User: The target is an SMI1/KNR4 family protein from Pseudomonas.

Target sequence: MNYLQKEIEGELLSNSIEVVRVLGVELDDFLNYVEDVFYVSYSGLDPRFIRETSGCYDADFWKKVVYQPENFVYLMVLDDEWHVWRFQAPKDLQLLLGKTSGFIYWLIDSKKKVLVFCGDSDEVVWSRAE

Starting minibinder: NEENYSPSFLRKAKRKIVILLFMLDDLKEAIKNGEDTEEIIEEMEEVLKEMSPEEFEMFLKELEKELEEQ

Predicted starting complex, target first:
């Protein structure tokens, strides 16, 4: 199944976007780090438990990724299982989001200090580590 | 009419449509291979239940485009 993964990887190929998949033990470590740093409790990465530092509603946030001072390069989604791709640059991640459908996603910057969650009701939830 | 649907609605509708198109491909492959189709059909029904009449019409138009390209 994994239809979201298929959509994303199809568009990565069609648009020649280079990524590195985060897999296996590295994925487990990445997910544990995200929950340790950006969540108020261990919930299986349930967005309701994100340690929110700010938030808004913005259906067009995907168009604004390249304009953020943070270098967002990790795309994280849940589709039967967790998937994480590391992009070369925010412009490549933004391109992918513009070519795909409207799905729920998490973005993490290259320094792993900032998380953004974009939800199904256009909520944009920020969590900034200290 | 450009004002009928917000960009957010269109992206979310596209999500449901893309899922259904993948499920149709899986269904066709299962029929071709003589495999059980019941689970695929049940999953398609769940997505269809969540579609508005507008979203369903968009799906039918997309399906028609794919059939014409064959």

All structures and binding effects discussed here come from a computer model, not from measurement.

What does M23I do?

Advisor: The binder's Met23, in helix 1, rests against target Tyr3. The substitution is predicted to be neutral, so the starting design remains the incumbent. Ile23 still touches Tyr3, suggesting that either hydrophobic side chain serves. Elsewhere, binder Glu43 gains a hydrogen bond to that tyrosine, and binder Arg15 loses its salt bridge to target Glu7.

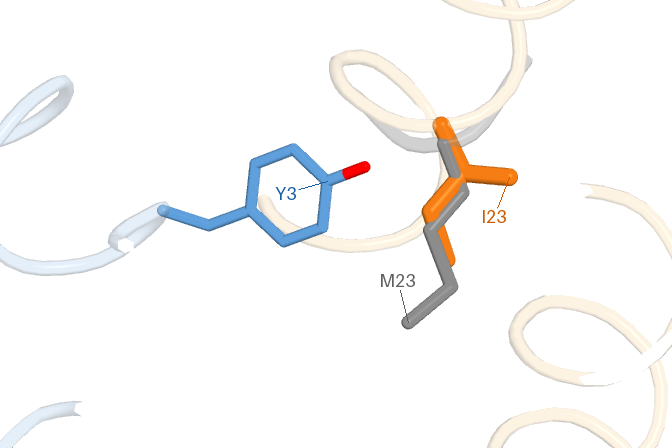
M23I beside target Tyr3, with the old side chain gray, the new one orange and target residues blue. Here and below, any dashes link polar atoms that lie close in one sampled model; the discussion ignores those that don't recur across predictions.

User: What about F22Y?

Advisor: Phe22, also in the binder's first helix, lies against target Tyr3, Lys6 and Glu7. Computed binding goes down with tyrosine, and the variant is dropped. The new ring meets the same residues, so the contacts do not explain the loss.

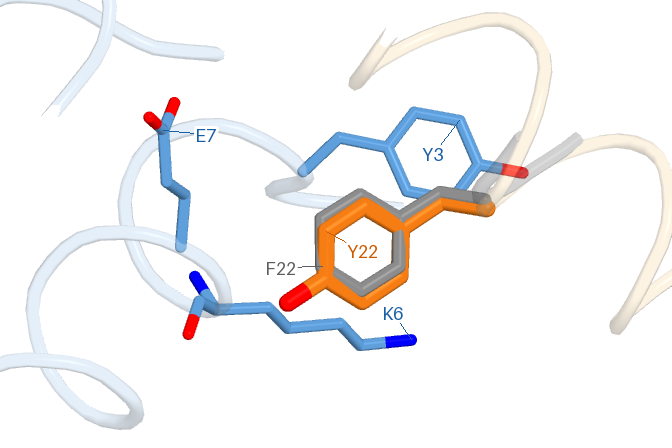
F22Y with target Tyr3, Lys6 and Glu7.

User: How do R11I and R15I fare together?

Advisor: Binder Arg11 touches target Trp62 and Gly102 and hydrogen-bonds to the backbone at Leu97 and Gly102. Binder Arg15 meets target Leu4, Ser101 and Gly102 and pairs with Glu7. This variant is expected to be a much weaker binder, and it has no reliable placement on the target. Isoleucine may lack the reach and polarity these sites favor, though the two effects cannot be separated.

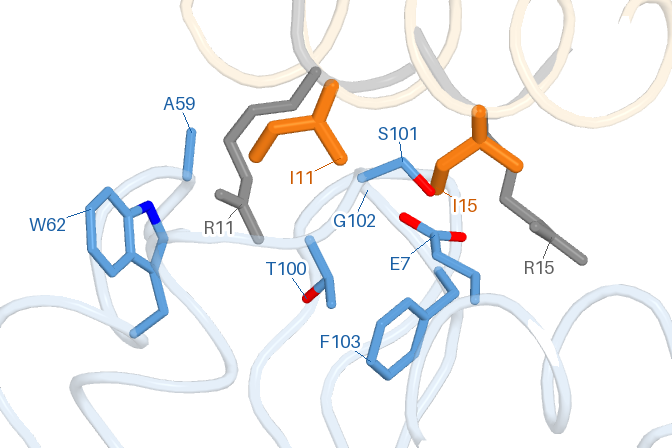
R11I and R15I overlaid on the earlier pose, near target Glu7, Trp62 and Gly102.

User: And F22D?

Advisor: This replaces the binder ring covering target Tyr3, Lys6 and Glu7. It is predicted to impair binding severely, and no bound arrangement is clear. A short carboxylate probably gives up the ring's packing while bringing negative charge near Glu7.

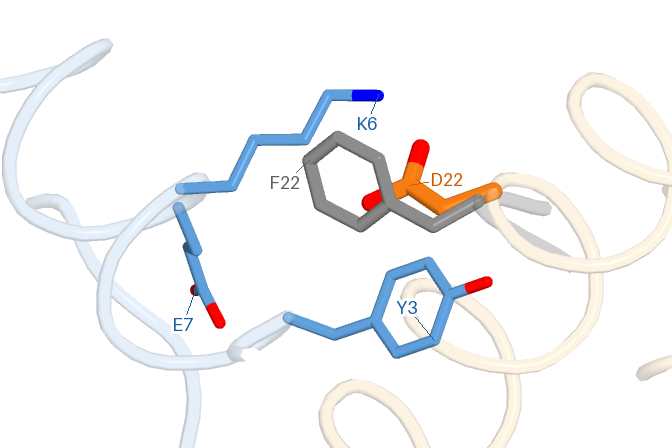
F22D beside target Tyr3, Lys6 and Glu7.

User: What happens with K12H plus K14L?

Advisor: Binder Lys12 forms a salt bridge with target Asp122 and a hydrogen bond to the Asp120 backbone. Binder Lys14 bonds to the backbone of target Lys99 and touches Ser101. Computed binding falls sharply, leaving the binder's position uncertain. Losing long, positively charged hydrogen-bond donors is a plausible cause, but either substitution could dominate.

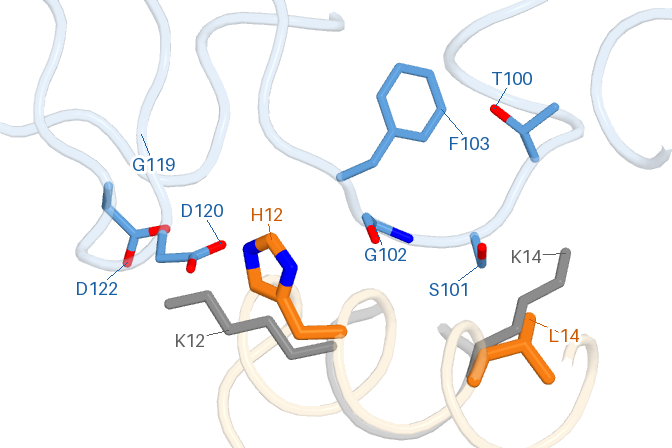
K12H and K14L with target Ser101, Asp120 and Asp122.

User: What about F22I with D26W?

Advisor: Both binder positions contact target Tyr3: Phe22 lies against it, and Asp26, a helical turn along, also hydrogen-bonds to it. By the model, this variant is far less likely to bind. Its contacts cannot be trusted, but it may suffer from losing the ring, from replacing a small hydrogen-bond acceptor with bulky tryptophan, or both.

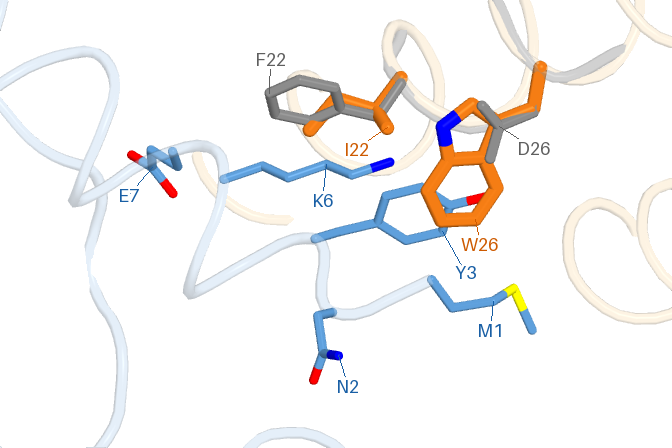
F22I and D26W overlaid on the earlier pose, near target Tyr3, Lys6 and Glu7.

User: And R11Y with F22S?

Advisor: These alter separate patches, with binder Arg11 at target Trp62 and the nearby backbone, and binder Phe22 on the target's N-terminal helix. The pair is predicted to be strongly deleterious, with no dependable docking. Tyrosine probably cannot reproduce arginine's hydrogen bonding, and serine offers little packing surface; their shares of the loss are unknown.

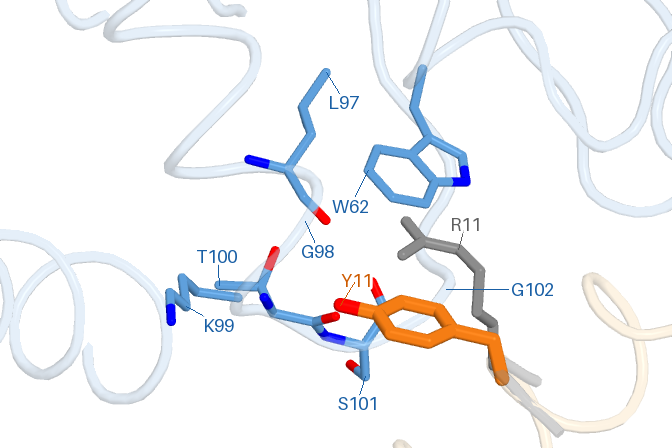
R11Y overlaid on the earlier pose, near target Trp62, Leu97 and Gly102.

User: What do R11S and R15L do?

Advisor: The binder's two arginines both touch target Gly102, with Arg11 extending to Trp62 and Arg15 to Leu4 and Glu7. Computed binding drops steeply, and the model finds no convincing complex. As with the isoleucine pair, shorter uncharged side chains seem poorly suited to at least one of these sites.

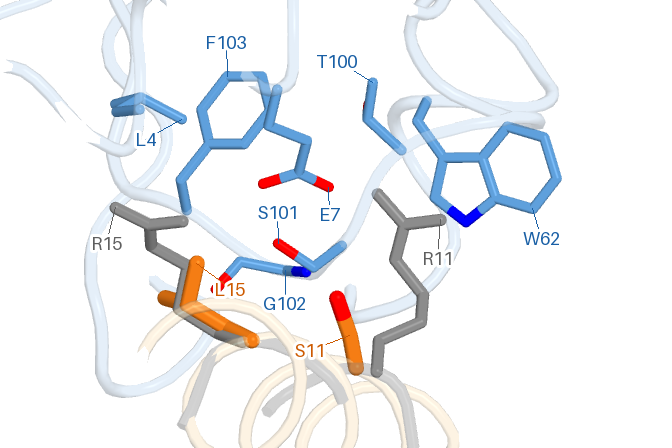
R11S and R15L overlaid on the earlier pose, near target Leu4, Glu7, Trp62 and Gly102.

User: How about R11H and D26L?

Advisor: Binder Arg11 hydrogen-bonds to the backbone of target Leu97, and binder Asp26 to target Tyr3. A much weaker binder is expected, and its placement is unresolved. Histidine may be too short for the first bond, and leucine's side chain cannot make the second, but neither effect is isolated.

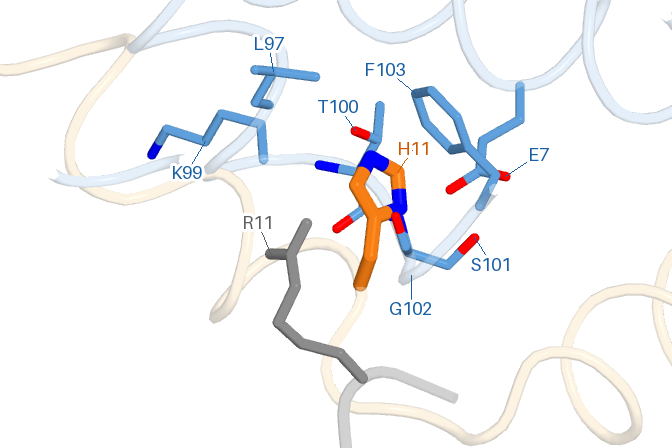
R11H overlaid on the earlier pose, near target Leu97, Ser101 and Gly102.

User: What about R15K with F22E?

Advisor: Binder Arg15 and Phe22 both contact target Glu7, through a salt bridge and packing respectively. The combination is predicted to impair binding greatly, so the starting design is still the incumbent. No trustworthy contacts emerge. Lysine keeps the positive charge while glutamate could repel Glu7, which casts suspicion on F22E without clearing R15K.

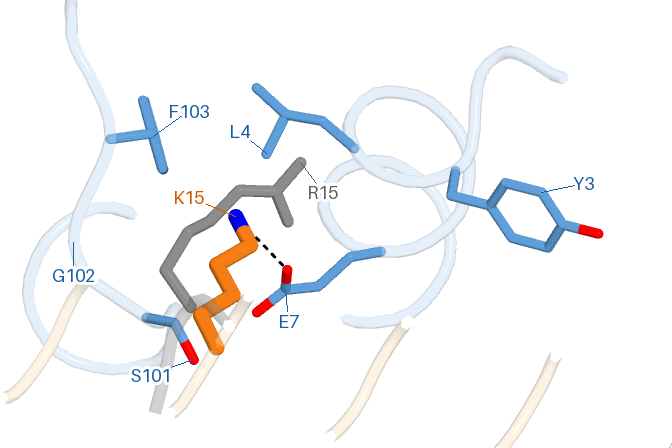
R15K with target Leu4, Glu7, Ser101 and Gly102.

User: What does P7E do?

Advisor: Pro7, near the start of binder helix 1, has no consistent contact with the target. The substitution is predicted to improve binding, and this variant becomes the incumbent. The binder's new Glu7 forms a salt bridge with target Lys63, and its Arg11 gains a hydrogen bond to the backbone of target Thr100. These gains apparently outweigh the like charge of nearby target Asp60.

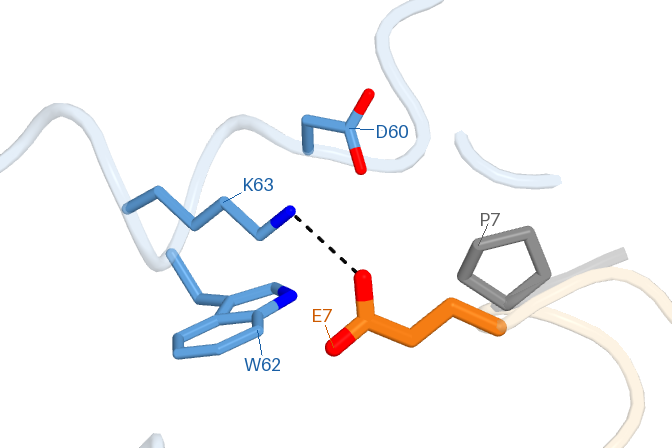
P7E with target Asp60, Trp62 and Lys63.

User: On that background, what about R15V?

Advisor: Binder Arg15 now touches target Leu4, Ser101 and Phe103 and still pairs with target Glu7. With valine, the design is far less likely to bind, by the model, and has no settled position. A small, branched, nonpolar side chain probably fits this partly polar site badly, and valine is also less favorable in a helix.

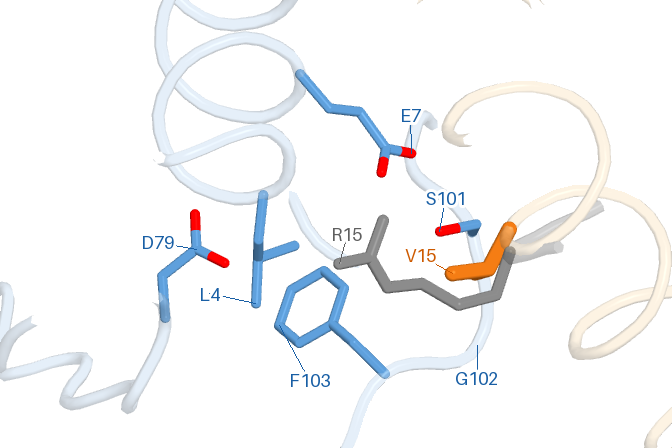
R15V overlaid on the earlier pose, near target Leu4, Glu7, Ser101 and Phe103.

User: And R11N?

Advisor: The incumbent's Arg11 rests on target Trp62 and Gly102 and bonds to the backbone at Leu97, Thr100 and Gly102. Asparagine is predicted to be highly deleterious. Only the bond between the two main chains at Gly102 survives at this position, which suggests that arginine's long side chain is needed to reach the other partners.

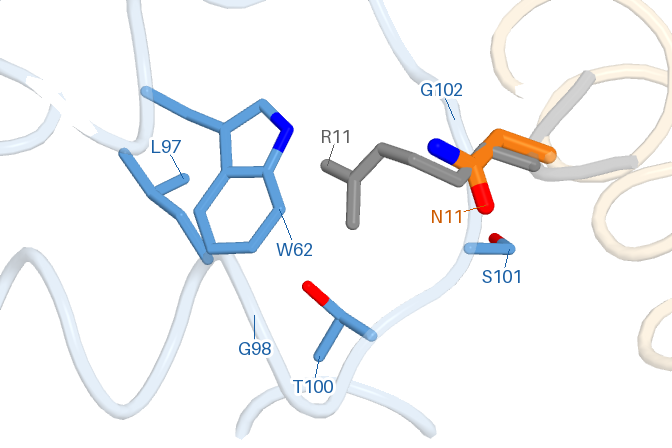
R11N with target Trp62, Leu97, Thr100 and Gly102.

User: What happens with R15H plus E43K?

Advisor: Binder Arg15 contacts target Leu4, Glu7, Ser101 and Phe103, while Glu43, in binder helix 2, touches target Met1. This variant is expected to be a stronger binder, and both substitutions join P7E in the incumbent.

His15 stays against Leu4 and Phe103 and hydrogen-bonds to Ser101, though the salt bridge is gone. Lys43 keeps the Met1 contact and pairs with target Asp80. Binder Arg11 also shifts a backbone bond from target Thr100 to Ser101, while binder Lys14 picks up Thr100. Histidine's polar ring may suit the site where valine does not, and the charge reversal may add attraction, but neither can be credited alone.

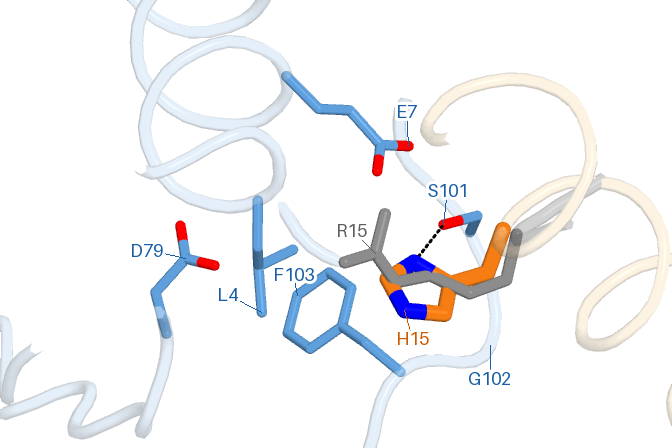
R15H with target Leu4, Glu7, Ser101 and Phe103.

User: What about D26R?

Advisor: In the incumbent, Asp26 touches and hydrogen-bonds to target Tyr3 and forms a salt bridge with target Lys6. Computed binding goes down sharply, with no credible bound arrangement. Arginine likely disrupts the Tyr3 bond and puts a bulky positive group beside Lys6.

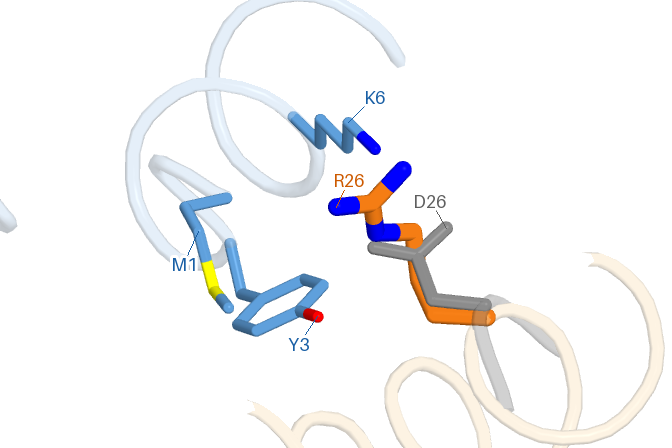
D26R overlaid on the earlier pose, near target Met1, Tyr3 and Lys6.

User: And F22T with D26G?

Advisor: Together, binder Phe22 and Asp26 cover target Tyr3, Lys6 and Glu7. The pair is predicted to impair binding heavily, so the incumbent stands. Thr22 reaches only Tyr3, and Gly26 makes no lasting contact. Reduced coverage of the target helix is a likely cause, and glycine may also loosen the binder's own helix.

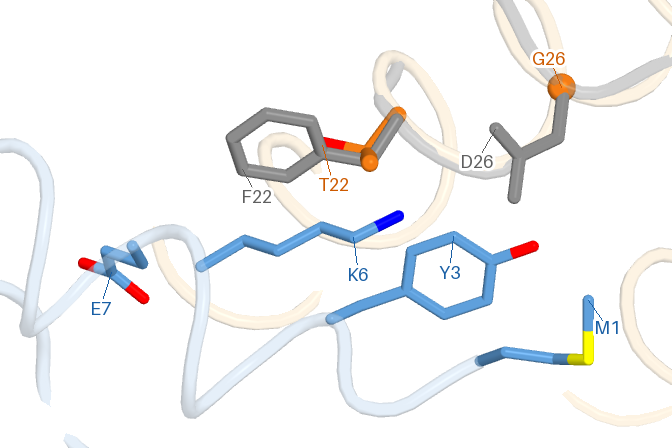
F22T and D26G with target Tyr3, Lys6 and Glu7.

User: What does M23A do?

Advisor: Binder Met23 still sits against target Tyr3. Alanine is predicted to be beneficial and is carried forward. Ala23 keeps that contact, and binder Lys43 now reaches Tyr3 too. Binder His15 gains contact with target Gly102 but loses its Ser101 hydrogen bond, and binder Asp26 loses its salt bridge to target Lys6. Since isoleucine is predicted to be neutral, albeit in the starting design, a smaller side chain may let the surfaces settle closer.

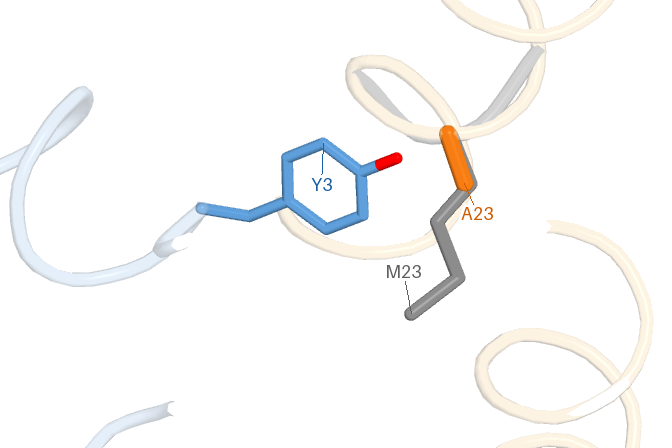
M23A beside target Tyr3.

User: Which design is best overall?

Advisor: The one carrying P7E, R15H, M23A and E43K. It is expected to be a much stronger binder than the starting design, and the model is confident in its interface.

Final sequence: NEENYSESFLRKAKHKIVILLFALDDLKEAIKNGEDTEEIIEKMEEVLKEMSPEEFEMFLKELEKELEEQ

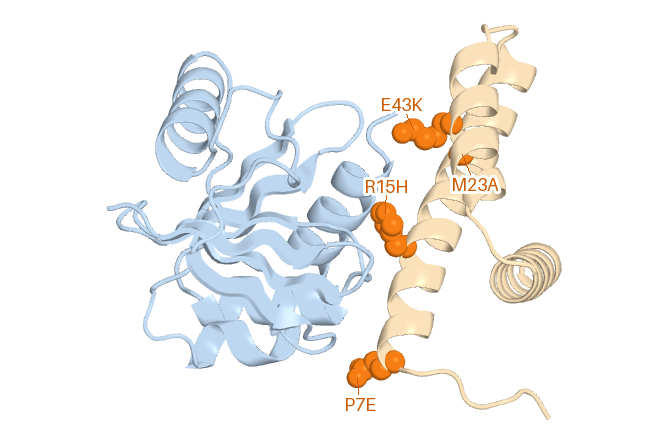
The final complex, with the target pale blue, the binder pale orange and side chains that differ from the start as orange spheres.

User: What does this target want from a binder?

Advisor: The predictions favor a helix spanning the target's N-terminal helix and its loop around Gly102. On the binder, single substitutions give the clearest support for Arg11, reaching target Trp62 and the nearby backbone; Phe22, covering target Tyr3, Lys6 and Glu7; and Asp26, hydrogen-bonding to Tyr3. Binder position 15 seems to need both packing and polarity, as arginine or histidine provides. Lys12, facing target Asp122, and Lys14 look worth keeping in the binder, though they are only changed as a pair.

Around that core, the model favors a small residue at binder position 23 and complementary charges: glutamate at 7 for target Lys63 and, tested only alongside His15, lysine at 43 for target Asp80. It disfavors shortening Arg11, aliphatic residues at 15, positive charge at 26, and every tested replacement of Phe22, even tyrosine.